The starting design is a nanobody, a single antibody domain of 122 residues, modelled against a thioredoxin-like fold domain-containing protein from an unclassified member of the Chloroflexota. The target sequence may be only one domain of the full protein. The nanobody sits across a largely helical surface, using all three of its binding loops and a little of its framework. Every structure and outcome described here is computed: nobody has made or tested these proteins, so the effects on binding are predictions.

Target sequence: MLDIKVLGTGCAGCLKMEQTVLEALEALGVRDAKVELVTEERMIEYGLLGDRAPGLLINGKLAWAGSVPTKRQVMDWLKQALVATVA
Starting design: QVQLQESGGGLVQAGGSLRLSCAVSGSVSGIIYMDWYRQAPGKQRELVASLSDRGTTNYADSVKGRFTITRDNAKNTVYLQMNSLKPEDTAVYYCHALKALDDDGFRAALYWGQGTQVTVSS

The predicted pose of the binder on its target:
């Protein structure tokens, strides 16, 4: 099961990051991913100041921060994470 | 609109090799991932190998170094070379394609093959 954290909730890019993640999951046919929204104040828990929003954390690894990636880029990162979950 | 036909499965002894083939036909423009999945009895289907239209490959840790995904564009065929096979590799193997239906990949279609059985005896 993918564990996804969208870092940041209070900016237009933050809303776009969340939308992009949800659209990428739907395109990949992933139905059981965990998606959590993390407020800017809590981003320090992951080593980032809130001005680095939007951020994307996948299975505990920072994939991107500071801008909104393309949907295809998010799909590629999620595909990589999907294969890594097989023990 | 896309058809996937697997072949090459069978019974093999541990340590042996098999090559699976997935013939791809129909409207193949827009396919951005070709994948192999497997499902062992009583387990969830799991992604084993993925090949993108940009040439990037990804492998499950359990098969890394033993399995190789390749593509022959002239034959529209994707292969899974499986070496050093173990009993735990026993599963039905499925070919899978993701086709983007628009320029930004917002809409996608997913296609599955029928599956081919691989059985690795000790």
């Amino acid at each position: 099961m993918l564990d996804i954290k969208v870092l940041g909730t209070g900016c237009a890019g933050c809303l776009k990051m969340e939308q992009t993640v949800l659209e990428a999951l739907e395109a990949l046919g992933v139905r059981d991913a965990k998606v959590e929204l993390v407020t800017e104040e809590r981003m320090i828990e992951y080593g980032l100041l809130g001005d680095r929003a939007p951020g994307l954390l996948i299975n505990g690894k920072l994939a991107w921060a500071g801008s909104v990636p393309t949907k295809r880029q998010v799909m590629d990162w999620l595909k990589q994470a999907l294969v890594a979950t097989v023990a | 609109q896309v058809q996937l036909q697997e072949s090459g499965g069978g019974l093999v002894q541990a340590g042996g090799s098999l090559r699976l083939s997935c013939a791809v036909s129909g409207s193949v423009s827009g396919i951005i991932y070709m994948d192999w999945y497997r499902q062992a009895p009583g387990k969830q289907r799991e992604l084993v190998a993925s090949l993108s239209d940009r040439g990037t490959t990804n492998y499950a840790d359990s098969v890394k170094g033993r399995f190789t995904i390749t593509r022959d564009n002239a034959k529209n065929t994707v292969y899974l070379q499986m070496n050093s096979l173990k009993p735990e590799d026993t599963a039905v193997y499925y070919c899978h394609a993701l086709k983007a239906l628009d320029d930004d990949g917002f809409r996608a279609a997913l296609y599955w093959g029928q599956g081919t059985q691989v059985t690795v005896s000790s």

Residues are numbered sequentially along each chain, so the nanobody's numbers do not follow an antibody numbering scheme.

The target's side of the starting interface mixes greasy and charged residues. L28, M75 and V83 offer nonpolar surface, while K71, R72 and K79 bring positive charge and D76 brings negative charge. The nanobody answers with a similar mixture. In CDR1, its I32 rests against the target's R72, its Y33 lies against L28 and K79 and hydrogen-bonds to both the side chain and the backbone of D76, and its D35 forms a salt bridge with K79. In CDR2, S50 touches K79, D53 pairs with R72, R54 pairs with D76 while crowding the like-charged R72, and N58 reaches Q80 and V83. In CDR3, L98 covers L28 and M75, F106 lies over E23 and K71, and A108 meets A27. Framework residue L47 adds contact with V83.

The first step makes three substitutions together: Y to H at position 33, D to Y at position 53, and F to Y at position 106. They alter the tyrosine that bonds to the target's D76, the aspartate paired with its R72, and the phenylalanine over its E23 and K71. The result is a large predicted loss, and the starting design remains the parent sequence. The model no longer settles on a trustworthy placement, so no new contacts can be read. Losing the negative charge opposite R72 may contribute, but the three changes cannot be separated here.

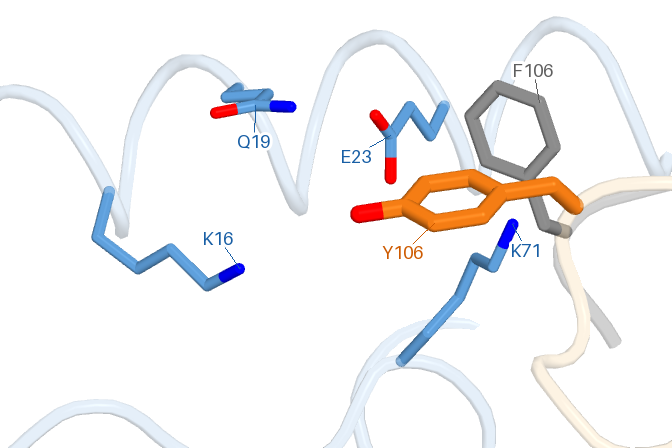
F106Y laid onto the starting design's pose, with the old side chain gray, the new one orange and the target's K16, Q19, E23 and K71 blue. These views use one predicted model apiece and draw its polar contacts as dashes; the text follows the consensus of the predictions, so the two can differ.

The second step substitutes S to W at position 50, in CDR2. The serine is small and touches only the target's K79. Predicted affinity is far higher with tryptophan, and this variant becomes the parent sequence. W50 still lies against K79, now also covers Q80 and V83, and its side chain hydrogen-bonds to the backbone of K79. The likely reason is size: a broad aromatic side chain can cover surface that serine cannot reach.

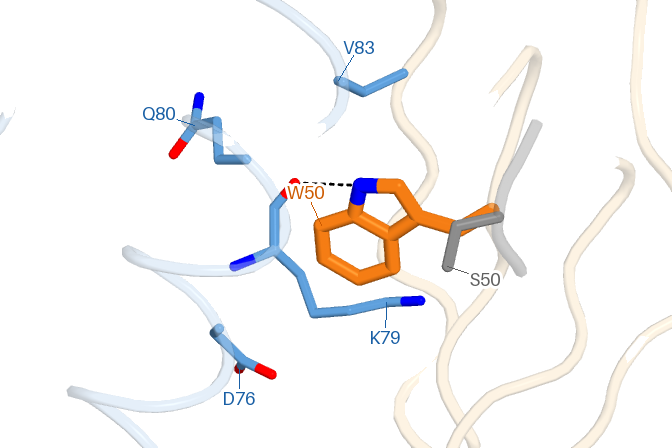
S50W beside the target's D76, K79, Q80 and V83.

Step three turns to N58, also in CDR2, and substitutes N to S. In the parent sequence this asparagine makes only light contact with the target's Q80 and V83. By the score the serine variant is far inferior, so the parent sequence stands. No dependable placement emerges for S58. Serine is shorter and would reach less of the target, but such slight contacts do not explain so large a loss.

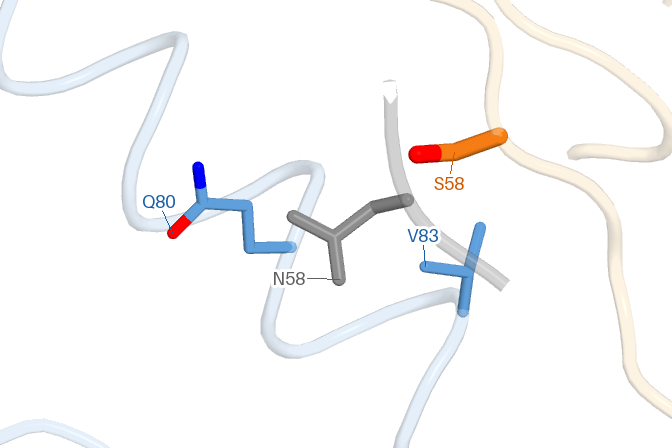
N58S beside the target's Q80 and V83.

In step four the substitution is F to K at position 106, in CDR3. The phenylalanine lies against the target's E23 and K71. A large predicted loss follows, and the parent sequence is kept. The model gives no reliable position for K106. One plausible reason is that lysine brings a positive charge close to the target's own K71, where the phenylalanine was uncharged.

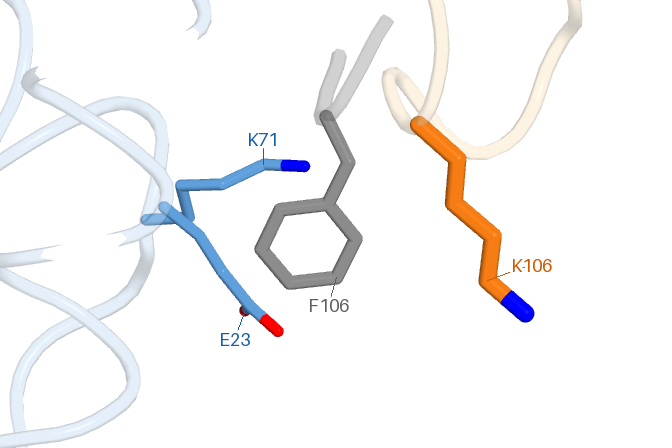
F106K laid onto the earlier design's pose, near the target's E23 and K71.

Step five returns to position 50 and substitutes W to Q. The tryptophan covers the target's K79, Q80 and V83 and hydrogen-bonds to the backbone of K79. Predicted affinity is far lower with glutamine, and W50 stays in the parent sequence. The complex loses its confident placement. Glutamine is polar and could still hydrogen-bond, but it lacks the broad aromatic surface, which is probably what matters here. That does not explain why it fares so badly when the smaller serine of the starting design still gave a readable interface.

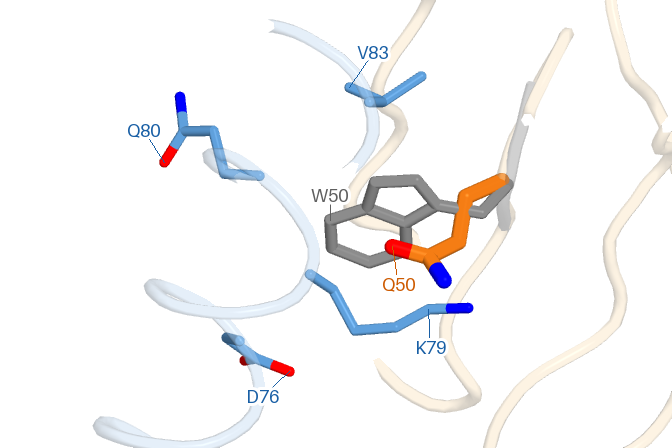
W50Q laid onto the earlier design's pose, near the target's D76, K79, Q80 and V83.

Step six combines R to G at position 54, T to S at position 56, and F to Y at position 106. R54 lies along the target's R72 despite their like charges, T56 has no steady contact with the target, and F106 covers E23 and K71. The combination is far inferior by the score, and the parent sequence does not change. With no settled pose, the new side chains cannot be assigned contacts. Glycine does remove all of the arginine's side chain, but the loss belongs to the set and cannot be pinned on one member.

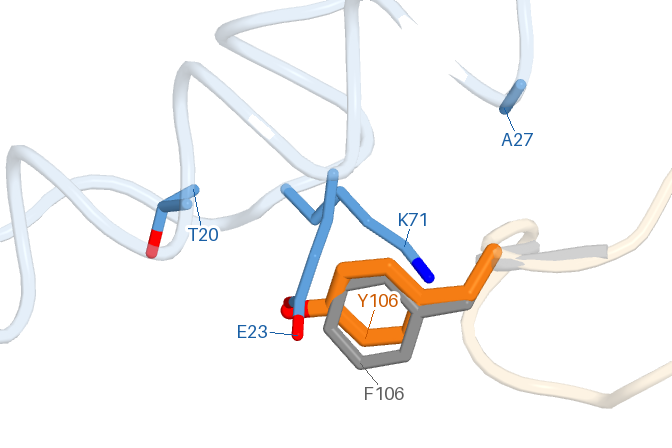
F106Y laid onto the earlier design's pose, near the target's T20, E23, A27 and K71.

Three residues at the edge of the contact change together in step seven: S to I at position 52, Y to F at position 59, and G to L at position 105. Each makes only a faint contact in the parent sequence, with the target's R72, V83 and K71 respectively. The outcome is a large predicted loss, and none of the three is carried forward. The model cannot place the variant with confidence. All three substitutions make the surface greasier, which may suit a charged neighborhood poorly, though the old contacts are too slight to settle the matter.

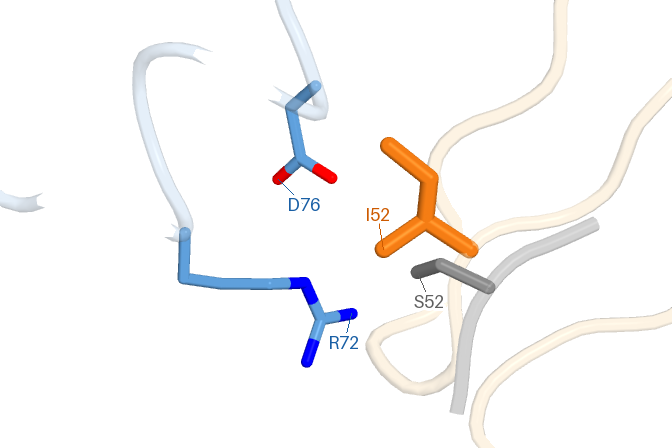
S52I laid onto the earlier design's pose, near the target's R72 and D76.

Step eight tests position 53 alone, substituting D to Y. The aspartate forms a salt bridge with the target's R72. Predicted affinity is far lower, and D53 is retained. No firm placement survives. The simplest inference is that tyrosine, which is uncharged, cannot replace the charge pairing with R72.

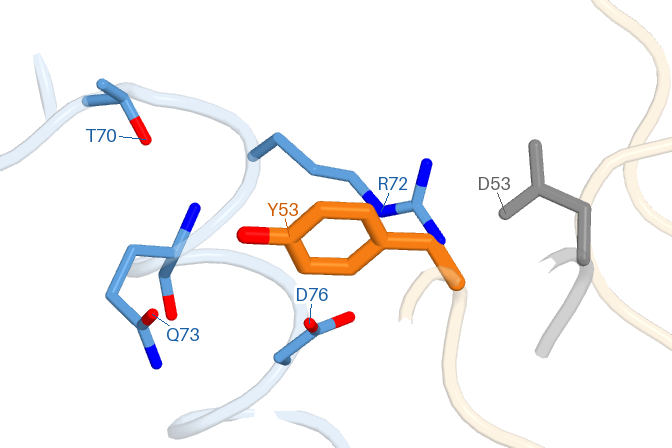
D53Y laid onto the earlier design's pose, near the target's T70, R72, Q73 and D76.

Step nine keeps to the same residue and substitutes D to S, putting a small polar side chain where the salt bridge to the target's R72 had been. This too is far inferior by the score, and the parent sequence holds. Again the pose is lost. Since serine is small and tyrosine is bulky, the feature both lack is the negative charge, which is the likely common cause.

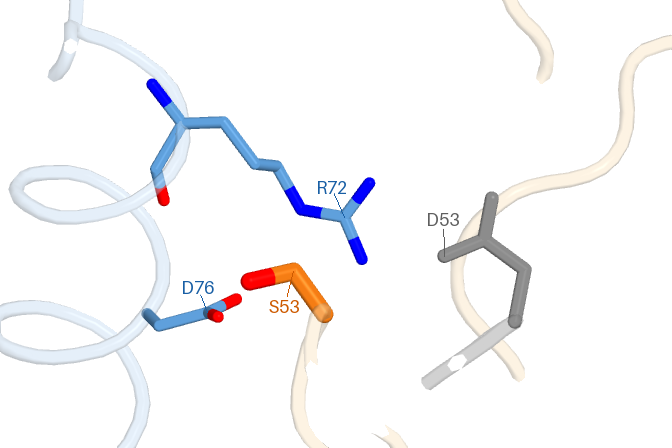
D53S laid onto the earlier design's pose, near the target's R72 and D76.

In step ten, position 106 changes from F to L. The phenylalanine being replaced sits against the target's E23 and K71. Predicted affinity is essentially unchanged, and the parent sequence keeps its phenylalanine. L106 touches the same two target residues. Both side chains are nonpolar, so this spot seems to accept a greasy residue whether or not it is aromatic.

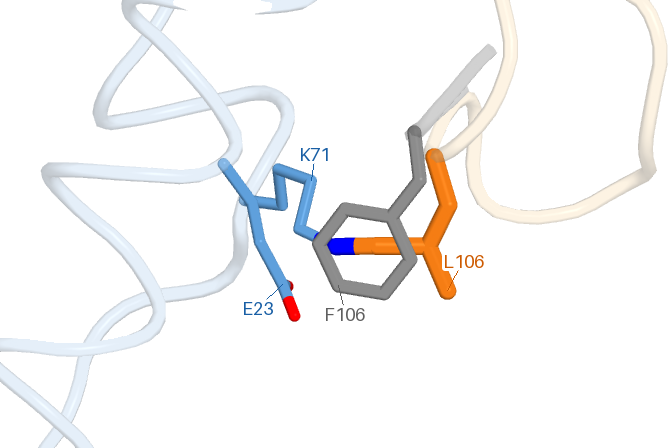
F106L beside the target's E23 and K71.

Step eleven substitutes I to D at position 32, in CDR1. The isoleucine rests against the target's R72. There is a large predicted loss, and I32 remains. The model offers no dependable pose for the variant. On charge alone, an aspartate near R72 might look favorable, so charge does not account for this result; the loss of a nonpolar side chain is a possible reason, but the contacts do not prove it.

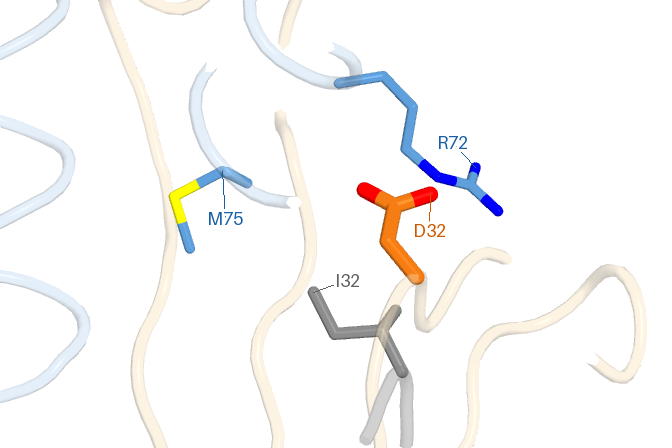
I32D beside the target's R72 and M75.

In step twelve, D becomes R at position 35, also in CDR1. The aspartate makes a salt bridge with the target's K79. The variant scores far below the parent sequence, which is left as it was. Its placement can no longer be trusted. Here charge gives a straightforward explanation: arginine would replace an attraction to K79 with a repulsion.

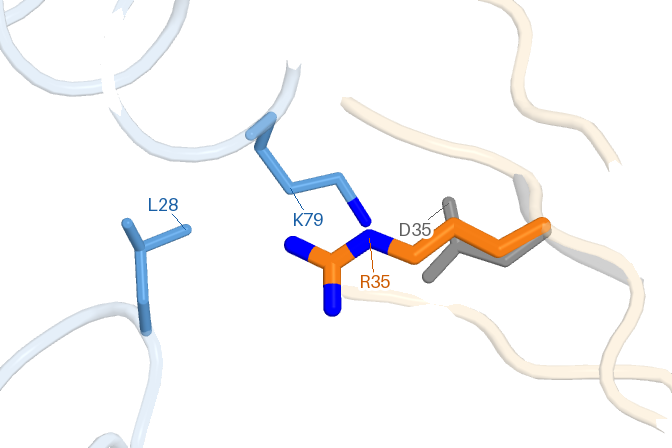
D35R laid onto the earlier design's pose, near the target's L28 and K79.

Step thirteen substitutes F to Y at position 106, this time with nothing else altered. The phenylalanine covers the target's E23 and K71. The variant is inferior by the score, a clear loss but not a large one, and F106 stays. The pose remains readable: Y106 lies against E23 and hydrogen-bonds to it, while its backbone hydrogen-bonds to K71. The side chain's packing against K71 is gone. The added polarity may cost more than the new hydrogen bonds return, which would fit leucine's ability to stand in for phenylalanine.

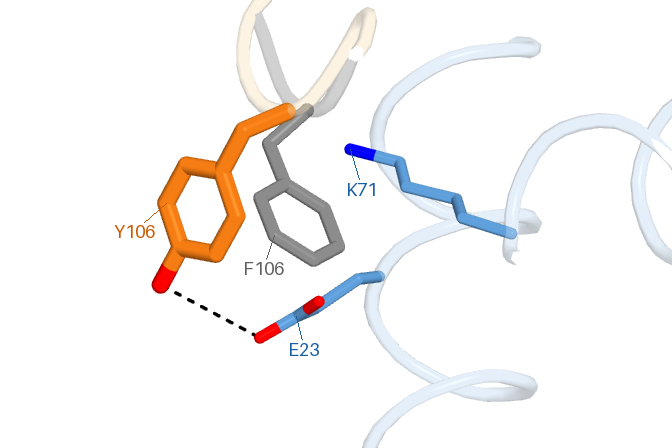
F106Y beside the target's E23 and K71.

Step fourteen goes to position 108, in CDR3, and substitutes A to L. The alanine makes a small nonpolar contact with the target's A27. Predicted affinity falls by a large margin, so A108 is kept. No confident arrangement remains. The bulkier leucine may not fit beside A27 in this parent sequence, but without a reliable pose that is only a guess.

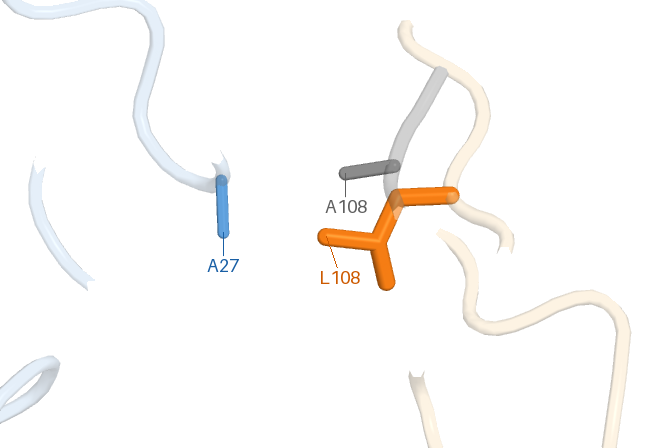
A108L beside the target's A27.

Step fifteen joins Y to N at position 33, R to M at position 54, and F to R at position 106. Y33 now touches the target's L28, M75, D76 and K79 and keeps its hydrogen bonds to the side chain and backbone of D76. R54 lies against the like-charged R72, and F106 covers E23 and K71. The trio brings a large predicted loss, and the parent sequence is unchanged. The variant has no settled placement. Asparagine is much smaller than tyrosine, and arginine at 106 adds positive charge near K71; either could hurt, but the step does not separate them.

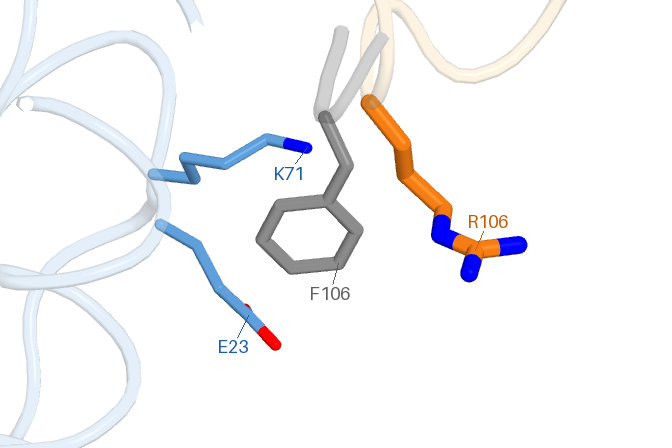
F106R laid onto the earlier design's pose, near the target's E23 and K71.

Step sixteen substitutes G to W at position 105, in CDR3, where the glycine barely meets the target's K71. Predicted affinity is about the same, and the parent sequence keeps G105. W105 does gain contacts, lying against K71, R72 and M75, with a backbone hydrogen bond to K71. Meanwhile the neighboring F106 loses its contact with E23. That loss may offset part of the gain, though the contacts alone do not show why the balance comes out level.

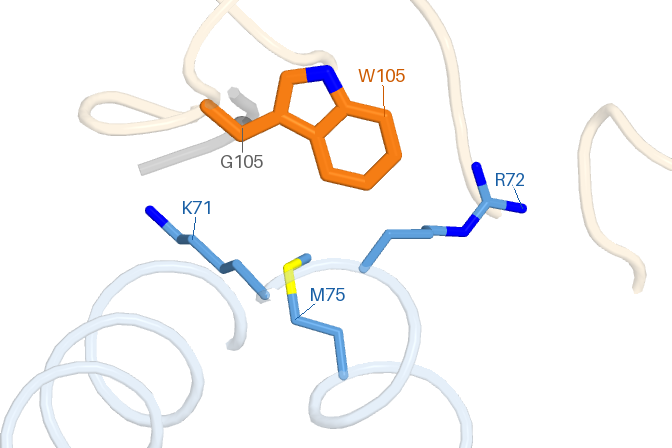
G105W beside the target's K71, R72 and M75.

Step seventeen makes three substitutions: S to N at position 52, L to I at position 98, and G to D at position 105. S52 only grazes the target's R72, L98 covers L28 and M75, and G105 has its faint contact with K71. Together they are superior by the score, a plain predicted gain, and all three enter the parent sequence. N52 hydrogen-bonds to D76, and D105 lies against R72. I98 keeps L28 but gives up M75, and R54 no longer rests on R72. A negative residue near R72 is a sensible match of charge, but the gain belongs to the three changes jointly.

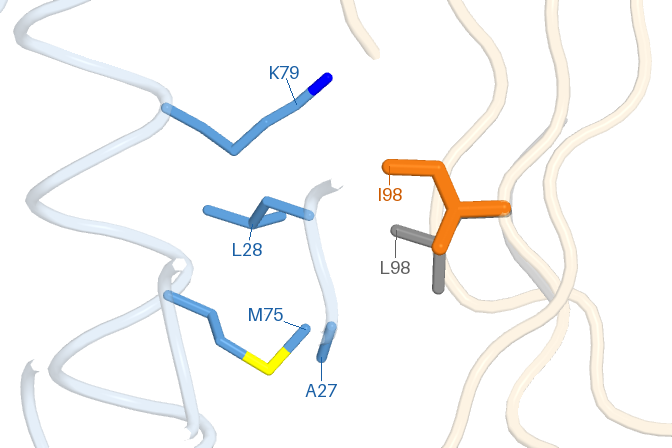
L98I beside the target's A27, L28, M75 and K79.

Step eighteen revisits position 108 in this updated parent sequence, substituting A to F. The alanine still touches only the target's A27. The phenylalanine variant gives a predicted gain, again plain in size, and becomes the parent sequence. F108 keeps A27 and extends to K71 and M75. Its larger aromatic surface is the likely reason. Leucine's failure at the same position shows that added greasy bulk is not enough by itself, although leucine was tried before the changes at 52, 98 and 105.

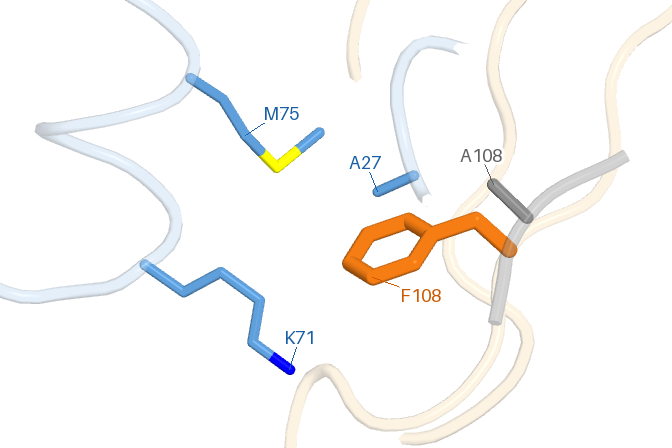
A108F beside the target's A27, K71 and M75.

Step nineteen substitutes Y to F at position 33. The tyrosine lies against the target's M75 and K79 and hydrogen-bonds to the side chain and backbone of D76. Predicted affinity is far lower, and Y33 remains in the parent sequence. The model loses its confident pose. Phenylalanine keeps the aromatic ring but lacks the hydroxyl group, so the lost hydrogen bonding to D76 is the probable cause.

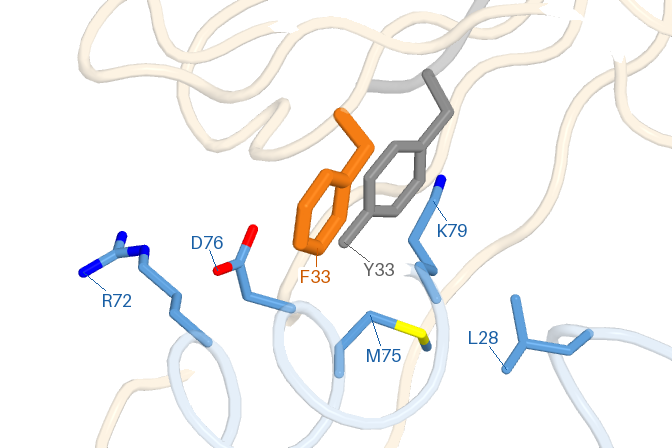
Y33F beside the target's L28, R72, M75, D76 and K79.

The best design overall is therefore the parent sequence left by step eighteen. It carries W50, N52, I98, D105 and F108, and its predicted affinity is far higher than that of the starting design.

Final design: QVQLQESGGGLVQAGGSLRLSCAVSGSVSGIIYMDWYRQAPGKQRELVAWLNDRGTTNYADSVKGRFTITRDNAKNTVYLQMNSLKPEDTAVYYCHAIKALDDDDFRFALYWGQGTQVTVSS

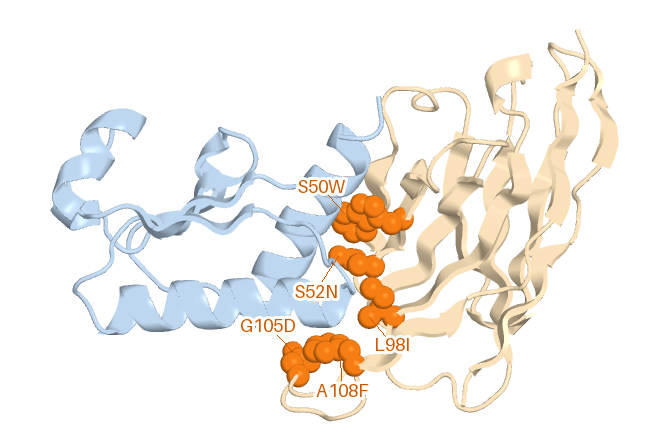
The whole final complex, with the target pale blue, the binder pale orange and the side chains that differ from the start shown as orange spheres.

What this target wants, as far as the predictions go, is a binder that matches its charges and covers the greasy surface between them. The nanobody's D35 and D53 answer the target's K79 and R72. Reversing the charge at 35, or removing it at 53, costs the confident pose, so the predictions favor aspartate at both. In the final model D105 also forms a salt bridge with R72, and its backbone hydrogen-bonds to K71. Aspartate looks suitable there, but it arrived with two other changes, and tryptophan at 105 was neutral when tried alone.

Position 33 calls for a tyrosine, an aromatic side chain that can also hydrogen-bond to D76; phenylalanine is not an adequate substitute. Position 50 favors tryptophan, which spans K79, Q80 and V83, over serine or glutamine. Position 108 favors phenylalanine, which reaches A27, K71 and M75, while leucine failed in an earlier parent sequence. Position 106 accepts phenylalanine or leucine about equally; tyrosine is weaker and lysine should be avoided.

Isoleucine at 32 and asparagine at 58 are best left alone, even though their contacts do not fully explain why. N52 adds a hydrogen bond to D76 and I98 still covers L28, but their separate worth is unknown. The changes tried at 54, 56 and 59 came only in losing combinations, so they support no firm rule. Overall, the predictions favor negative charge opposite R72 and K79, broad aromatic side chains at 50 and 108, and caution about placing positive charge near K71 or K79.